How does a binder grip a surface where greasy side chains, exposed backbone and opposite charges lie close together? That is the problem posed by this site on an HTH LytTR-type domain-containing protein from Paenibacillus. Its nonpolar groups can be buried, but polar groups stripped of water need new partners.

Target sequence: MDIPVVDLKTGTPKVIQSKHVIFFESKEGDTIIHTRTAEYRPAYALRDFAPILLPEGFETLEKSNLTNMTEVMDYDSSSKKAFFDKSRKGKHVNVSRRNKEKLEGI

The binder is a nanobody (VHH) of 121 residues, starting from this sequence: DVQLVESGGGLVQAGGSLRLSCAASGFTFWDYWMYWGRQAPGKGREWVSDINPDGSVKYYASSVKGRFTISRDNAKNTLYLQMNNLKPEDTALYYCVKMPGLFNLGEIIVWGQGTQVTVSS

Here is the predicted structure of the unmutated complex.
Amino acid sequence: MDIPVVDLKTGTPKVIQSKHVIFFESKEGDTIIHTRTAEYRPAYALRDFAPILLPEGFETLEKSNLTNMTEVMDYDSSSKKAFFDKSRKGKHVNVSRRNKEKLEGI
Amino acid sequence: DVQLVESGGGLVQAGGSLRLSCAASGFTFWDYWMYWGRQAPGKGREWVSDINPDGSVKYYASSVKGRFTISRDNAKNTLYLQMNNLKPEDTALYYCVKMPGLFNLGEIIVWGQGTQVTVSS
Repeated sequence: MDIPVVDLKTGTPKVIQSKHVIFFESKEGDTIIHTRTAEYRPAYALRDFAPILLPEGFETLEKSNLTNMTEVMDYDSSSKKAFFDKSRKGKHVNVSRRNKEKLEGI
Repeated sequence: DVQLVESGGGLVQAGGSLRLSCAASGFTFWDYWMYWGRQAPGKGREWVSDINPDGSVKYYASSVKGRFTISRDNAKNTLYLQMNNLKPEDTALYYCVKMPGLFNLGEIIVWGQGTQVTVSS
């Protein structure tokens, strides 16, 4: 789906594609949208996205994120972090204990 | 046709105030996030503030937080920006933006033409 956003680096309003999003996070009441290379702020609240994106394979892995499970490439059970690359040096999200089974087969 | 018409710009001394308006037509105004941006001479476009459809959630750039207030009157299809304690670095062309809706695929971002704000020292 199309997601209207503001690019956090340039301040430019843009439209991005949900298939390129790796995760959403909520920090201090602000929603941040991550792709592999950039960060955006949506024009809408995280609660408005969640019902729409769950059918597209997004999941909550801890209370403050919404993660595109099709983009998760690696899970480190010792650190409880899910990664969007195999190097474990890039972007990641925390995985709560109750959500770890969502990572089975990764 | 979607139209966004800004007004309220002008010349003001530092420390002064202005209120910008953006008159919206051609769409259901109360369904959309609205956005204020600005462009200073020789610089790129900069986000200033945005506001959710019912006006309950507002965001500000750090450079204007505490001085500028975004608001909207959905009955009048009008977006506002109250600018207080203006500084010379606030000099720019100010424009409103209609963001696309989440449920309306293929919508484009619509830009107003802008209103000039000039702050003299």

All structures and binding outcomes described here are computed, not measured. Residues are numbered sequentially along each chain, not by an antibody scheme. Each variant is compared with the working design, the best so far, and a mutation is carried forward only where stated.

## Y59W in CDR2

What is the expected effect of Y59W on binding?

Result: Binding is likely impaired. The binder's Tyr59 rests against target Asp30 and Arg41. Tryptophan is bulkier and lacks the hydroxyl, which may suit this charged spot poorly, but the variant has no reliable model to confirm it.

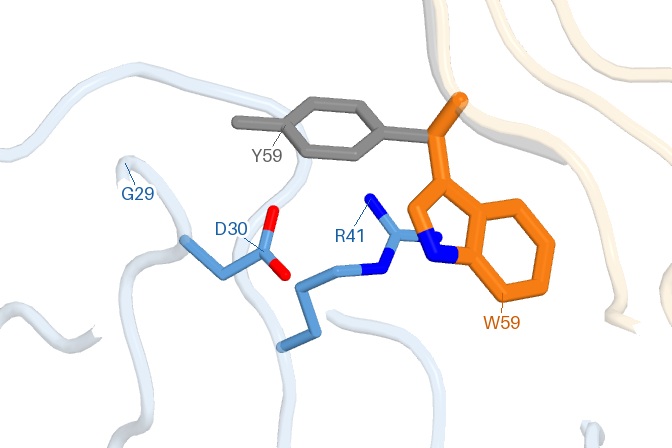
Y59W laid onto the earlier design's pose, with the old side chain gray, the new one orange and target Gly29, Asp30 and Arg41 blue. The close-ups each come from a single predicted structure, whose polar contacts are dashed; the description keeps to bonds found in a majority of the models.

## L102H in CDR3

Does L102H improve binding, or is it a liability?

Result: It is a predicted liability. The binder's Leu102 nestles among target Met1, Tyr44, Asp48, Phe49 and Ile52. The histidine variant cannot be placed with confidence, plausibly because a polar ring is costly to bury in such largely nonpolar surroundings.

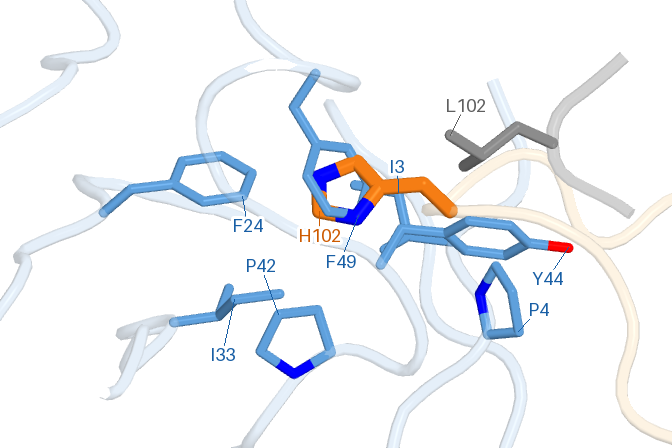
L102H laid onto the earlier design's pose, near target Ile3, Pro4, Tyr44 and Phe49.

## I109L in CDR3

Would I109L be a gain or a loss for binding?

Result: A predicted loss. The binder's Ile109 lies along a target strand at Pro13, Lys14 and Val15, whereas the variant's contacts are uncertain. Leucine has the same size but branches farther from the backbone, so shape appears to matter here.

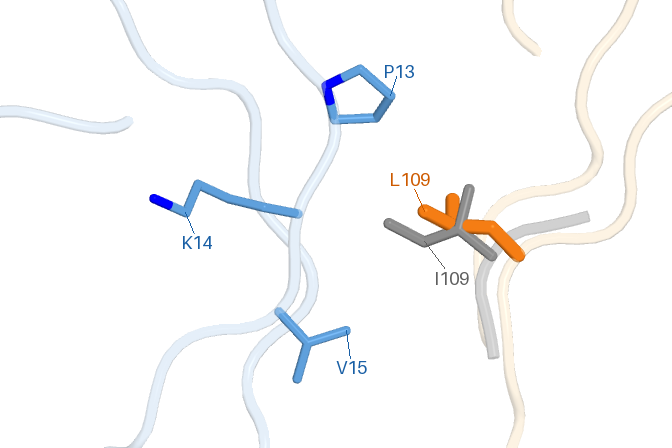
I109L beside target Pro13, Lys14 and Val15.

## Y35Q in CDR1

If Y35Q is introduced, does binding go down?

Result: Yes, predicted binding drops. The binder's Tyr35 presses against target Val6 and Pro13 and hydrogen-bonds to the backbone of Gly11. No trustworthy complex emerges with glutamine, which can form hydrogen bonds but probably lacks the ring's reach and packing surface.

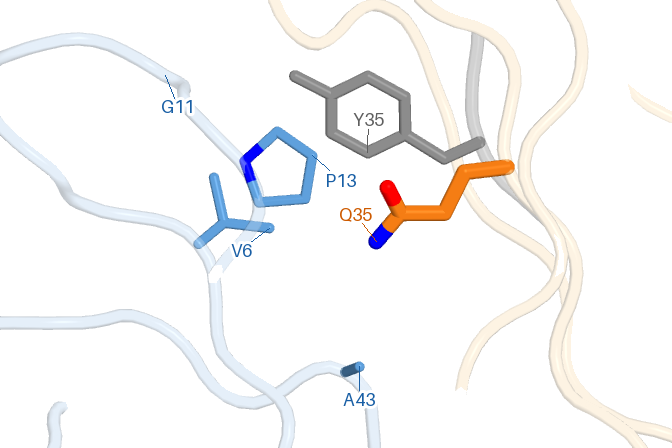
Y35Q with target Val6, Gly11, Pro13 and Ala43.

## L102I in CDR3

Does L102I improve recognition of the target?

Result: No, modelled recognition is about the same, and leucine stays. Isoleucine keeps target Met1, Tyr44 and Phe49 but loses Asp48 and Ile52. The binder's Pro100 gains contact with target Val15 while losing its backbone hydrogen bond to target Tyr44. The patch seems to tolerate either aliphatic shape.

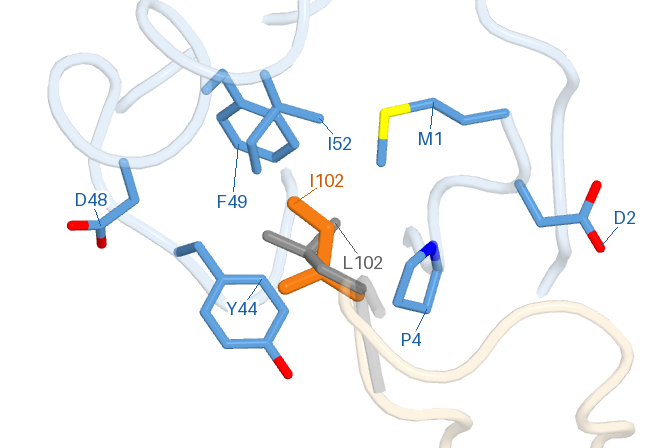
L102I among target Met1, Tyr44, Asp48, Phe49 and Ile52.

## D50Q in CDR2

With D50Q, would the binder hold the target more firmly?

Result: No, less firmly, according to the prediction. The binder's Asp50 forms a salt bridge with target Arg41. Glutamine is neutral and longer, and either difference could hurt, although the variant's placement is too uncertain to tell which.

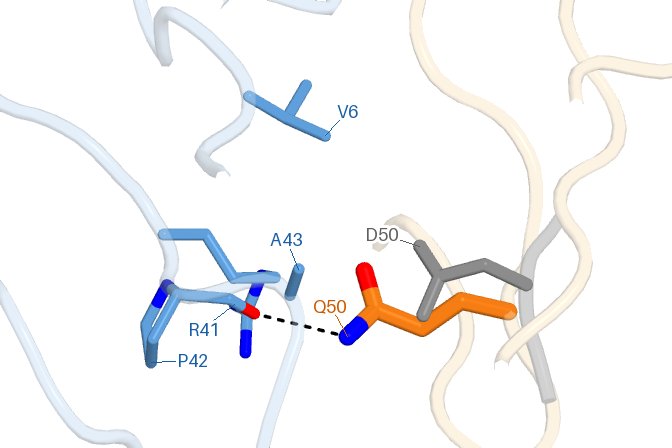
D50Q near target Val6, Arg41, Pro42 and Ala43.

## Y59R in CDR2

How is Y59R expected to compare with the working design?

Result: It is expected to bind less well. Arginine replaces the ring lying against target Asp30 and Arg41, and no dependable structure results. It could in principle pair with Asp30, but its broad, positive tip may sit awkwardly beside Arg41.

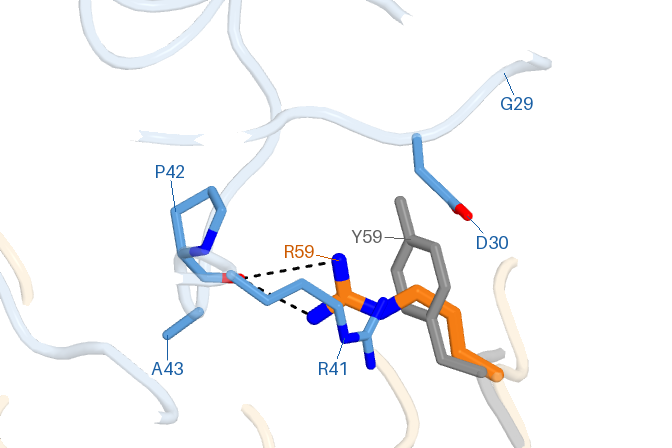
Y59R near target Gly29, Asp30 and Arg41.

## I109P in CDR3

Is I109P a help or a liability?

Result: It is computed to be a liability. The model leaves open whether the contacts with target Pro13, Lys14 and Val15 survive. Proline has less reach than isoleucine and constrains the backbone, so it may spoil both the packing and the loop's shape.

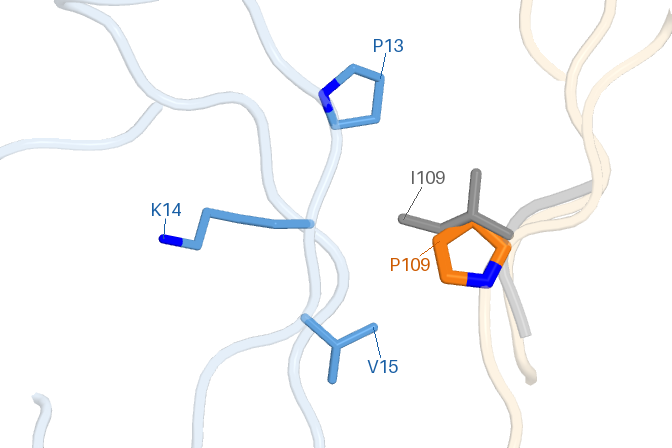
I109P alongside target Pro13, Lys14 and Val15.

## G101Y in CDR3

Would G101Y bring a gain or a loss?

Result: A loss in predicted binding. The binder's Gly101 only grazes target Tyr44, and the variant has no well-defined position on the target. There may be no room for a ring, or the loop may need glycine's flexibility.

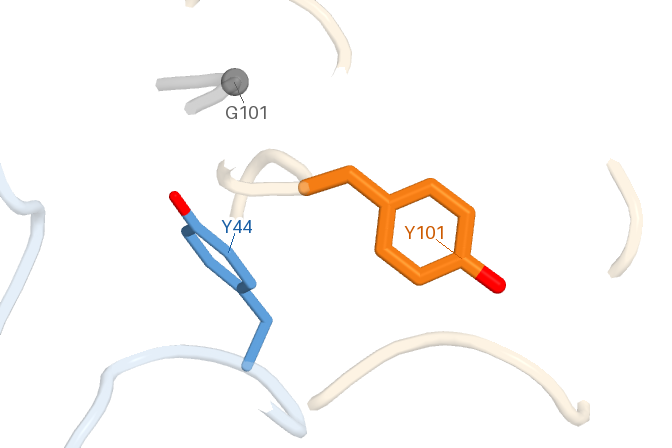
G101Y next to target Tyr44.

## Y35S in CDR1

Does binding fall with Y35S?

Result: Yes, it is predicted to fall. The variant's structure is uncertain, but serine is probably too short to cover target Val6 and Pro13 or reach the Gly11 backbone as tyrosine does. Together with Y35Q, this suggests that a polar group alone is not enough.

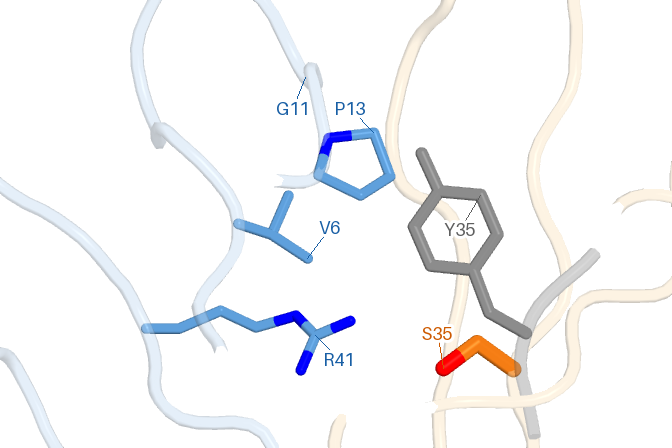
Y35S with target Val6, Gly11, Pro13 and Arg41.

## G101V in CDR3

Does G101V confer better recognition?

Result: No, computed recognition worsens. No convincing model shows what becomes of glycine's light touch on target Tyr44. Since valine fares poorly despite being much smaller than tyrosine, tight space or a need for backbone freedom remains plausible.

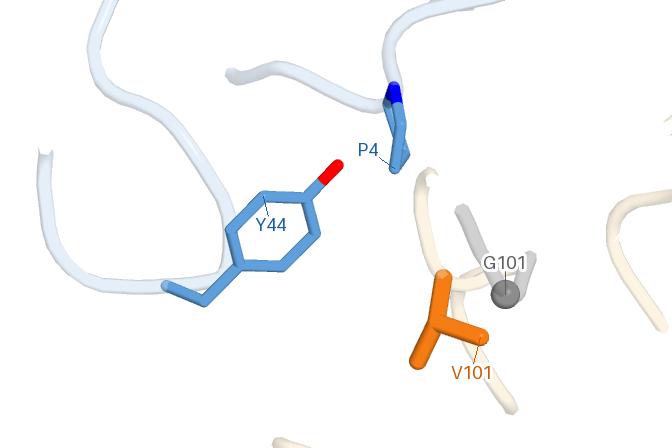
G101V near target Pro4 and Tyr44.

## Y59K in CDR2

Would Y59K give the binder a firmer hold?

Result: Yes, a far firmer predicted hold, and Y59K enters the working design. Lysine keeps tyrosine's packing against target Arg41 and turns the contact with Asp30 into a salt bridge. The binder's Trp33 gains target Val5, Val6 and Pro42, while its Pro100 loses the backbone hydrogen bond to target Tyr44. Arginine does worse than tyrosine here, so the benefit probably depends on lysine's slender shape as well as its charge.

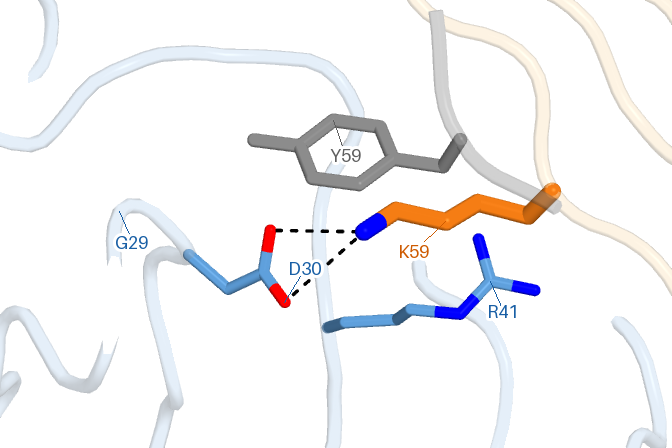
Y59K with target Gly29, Asp30 and Arg41.

## K59D in CDR2

What binding outcome is expected for K59D?

Result: Predicted binding is severely impaired, and the variant cannot be positioned reliably. Aspartate gives up lysine's salt bridge to target Asp30 and the long chain that lies against Arg41. It may also repel Asp30.

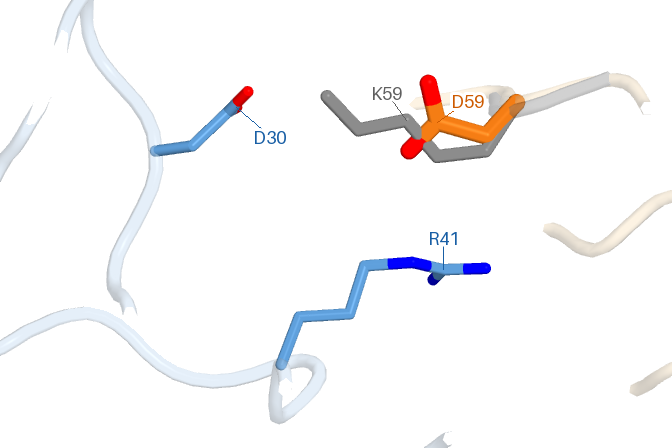
K59D laid onto the earlier design's pose, with target Asp30 and Arg41.

## V57R in CDR2

Does V57R help binding or hinder it?

Result: Neither; it is predicted to be neutral, and valine stays. The binder's Val57 has no consistent target contact, whereas arginine hydrogen-bonds to the backbone of target Gly29 and forms a salt bridge with Asp30. These may add little because the binder's Lys59 already pairs with that charge.

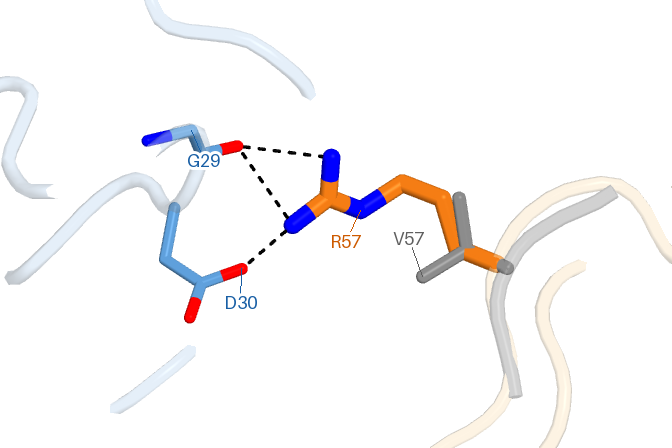
V57R beside target Gly29 and Asp30.

## N104V in CDR3

Is N104V a gain or a loss for binding?

Result: A predicted gain, and N104V joins Y59K in the working design. The binder's Asn104 makes no lasting contact, and valine merely brushes target Asp2. However, the neighbouring Phe103 now packs against target Met1 and Ile3 and forms a backbone-to-backbone hydrogen bond with Asp2. The binder's Leu102 gives up target Met1 and a backbone hydrogen bond to Tyr44. The benefit seems indirect, perhaps arising from a reshaped loop.

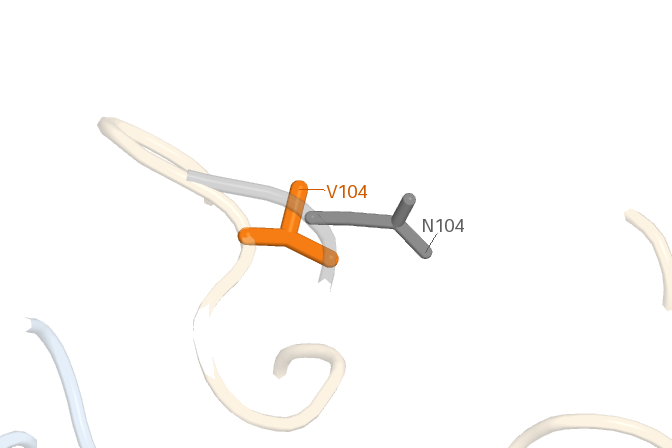
N104V, with no target residue close enough to be drawn.

## F103L in CDR3

If F103L is made, does binding go down?

Result: Yes, modelled binding drops. The binder's Phe103 spans target Met1, Ile3, Phe49, Ile52 and Leu53. Leucine keeps only Ile52 and loses the backbone hydrogen bond with Asp2. The binder's Leu102 regains target Met1 and its bond to Tyr44, but loses Ile3. The larger ring appears to bridge the target's N-terminal segment and helix in a way leucine cannot.

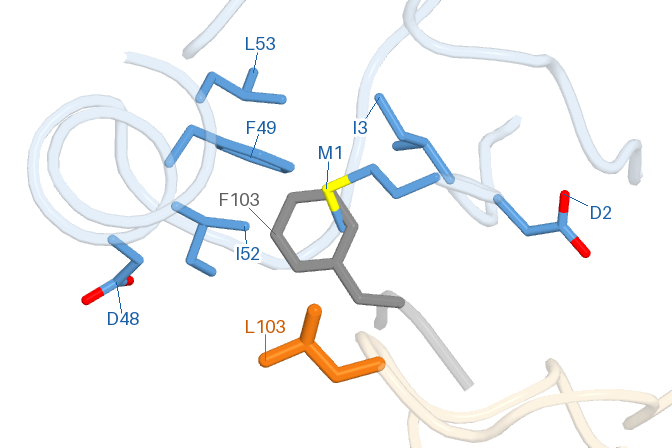
F103L among target Met1, Asp2, Ile3, Phe49, Ile52 and Leu53.

## D50E in CDR2

Does D50E sharpen recognition of the target?

Result: No, predicted recognition worsens greatly. Glutamate keeps the salt bridge with target Arg41, but the binder's Lys59 now sits close to that same positive charge, and its Trp33 loses target Pro4, Val5 and Val6. The extra methylene apparently preserves the ion pair at the expense of the surrounding fit.

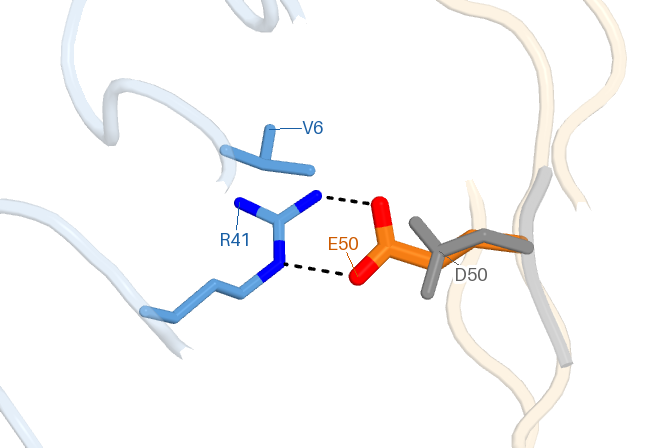
D50E with target Val6 and Arg41.

## W33Y in CDR1

Would a binder carrying W33Y hold on more firmly?

Result: No, it is predicted to hold far less firmly. The binder's Trp33 covers target Pro4, Val5, Val6, Pro42 and Ala43. Tyrosine contacts just Ala43 and Tyr44, with a hydrogen bond to the Ala43 backbone. The binder's Leu102 also trades target Ile3 for Asp48. The new bond seems poor compensation for the indole's broad coverage.

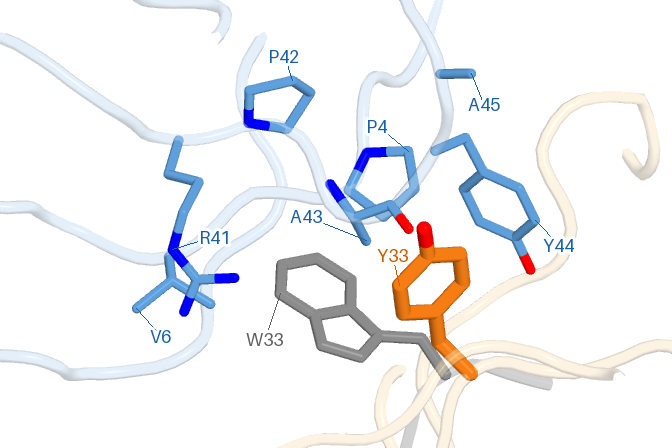
W33Y among target Pro4, Val6, Pro42, Ala43 and Tyr44.

## What does this target want from a binder?

The best design carries Y59K and N104V. Its predicted binding is far better than that of the start, and its interface is modelled with confidence.

Final sequence: DVQLVESGGGLVQAGGSLRLSCAASGFTFWDYWMYWGRQAPGKGREWVSDINPDGSVKKYASSVKGRFTISRDNAKNTLYLQMNNLKPEDTALYYCVKMPGLFVLGEIIVWGQGTQVTVSS

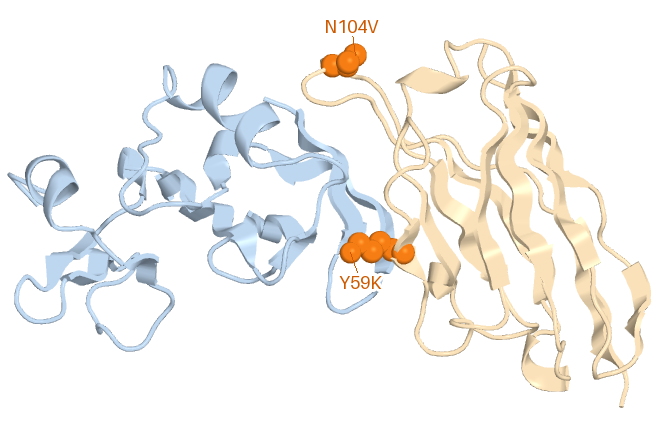
The whole final complex, with the target pale blue, the binder pale orange and the side chains changed by Y59K and N104V as orange spheres.

The predictions favor large aromatic side chains over the nonpolar surfaces: binder Trp33 across target Pro4 to Val6, binder Tyr35 against target Val6 and Pro13, and binder Phe103 between the target's N-terminus and helix. In CDR3 they also favor isoleucine at 109, leucine or isoleucine at 102, glycine at 101 and valine over asparagine at 104.

At the charged patch, they favor partners matched in shape as well as sign: binder Asp50 for target Arg41, and binder Lys59 for target Asp30. They argue against lengthening the side chain at 50, placing an acid or a bulky end group at 59, shrinking the aromatics, burying histidine at 102 or filling in the glycine. Even swaps that look conservative, such as I109L and D50E, carry a predicted cost on this surface.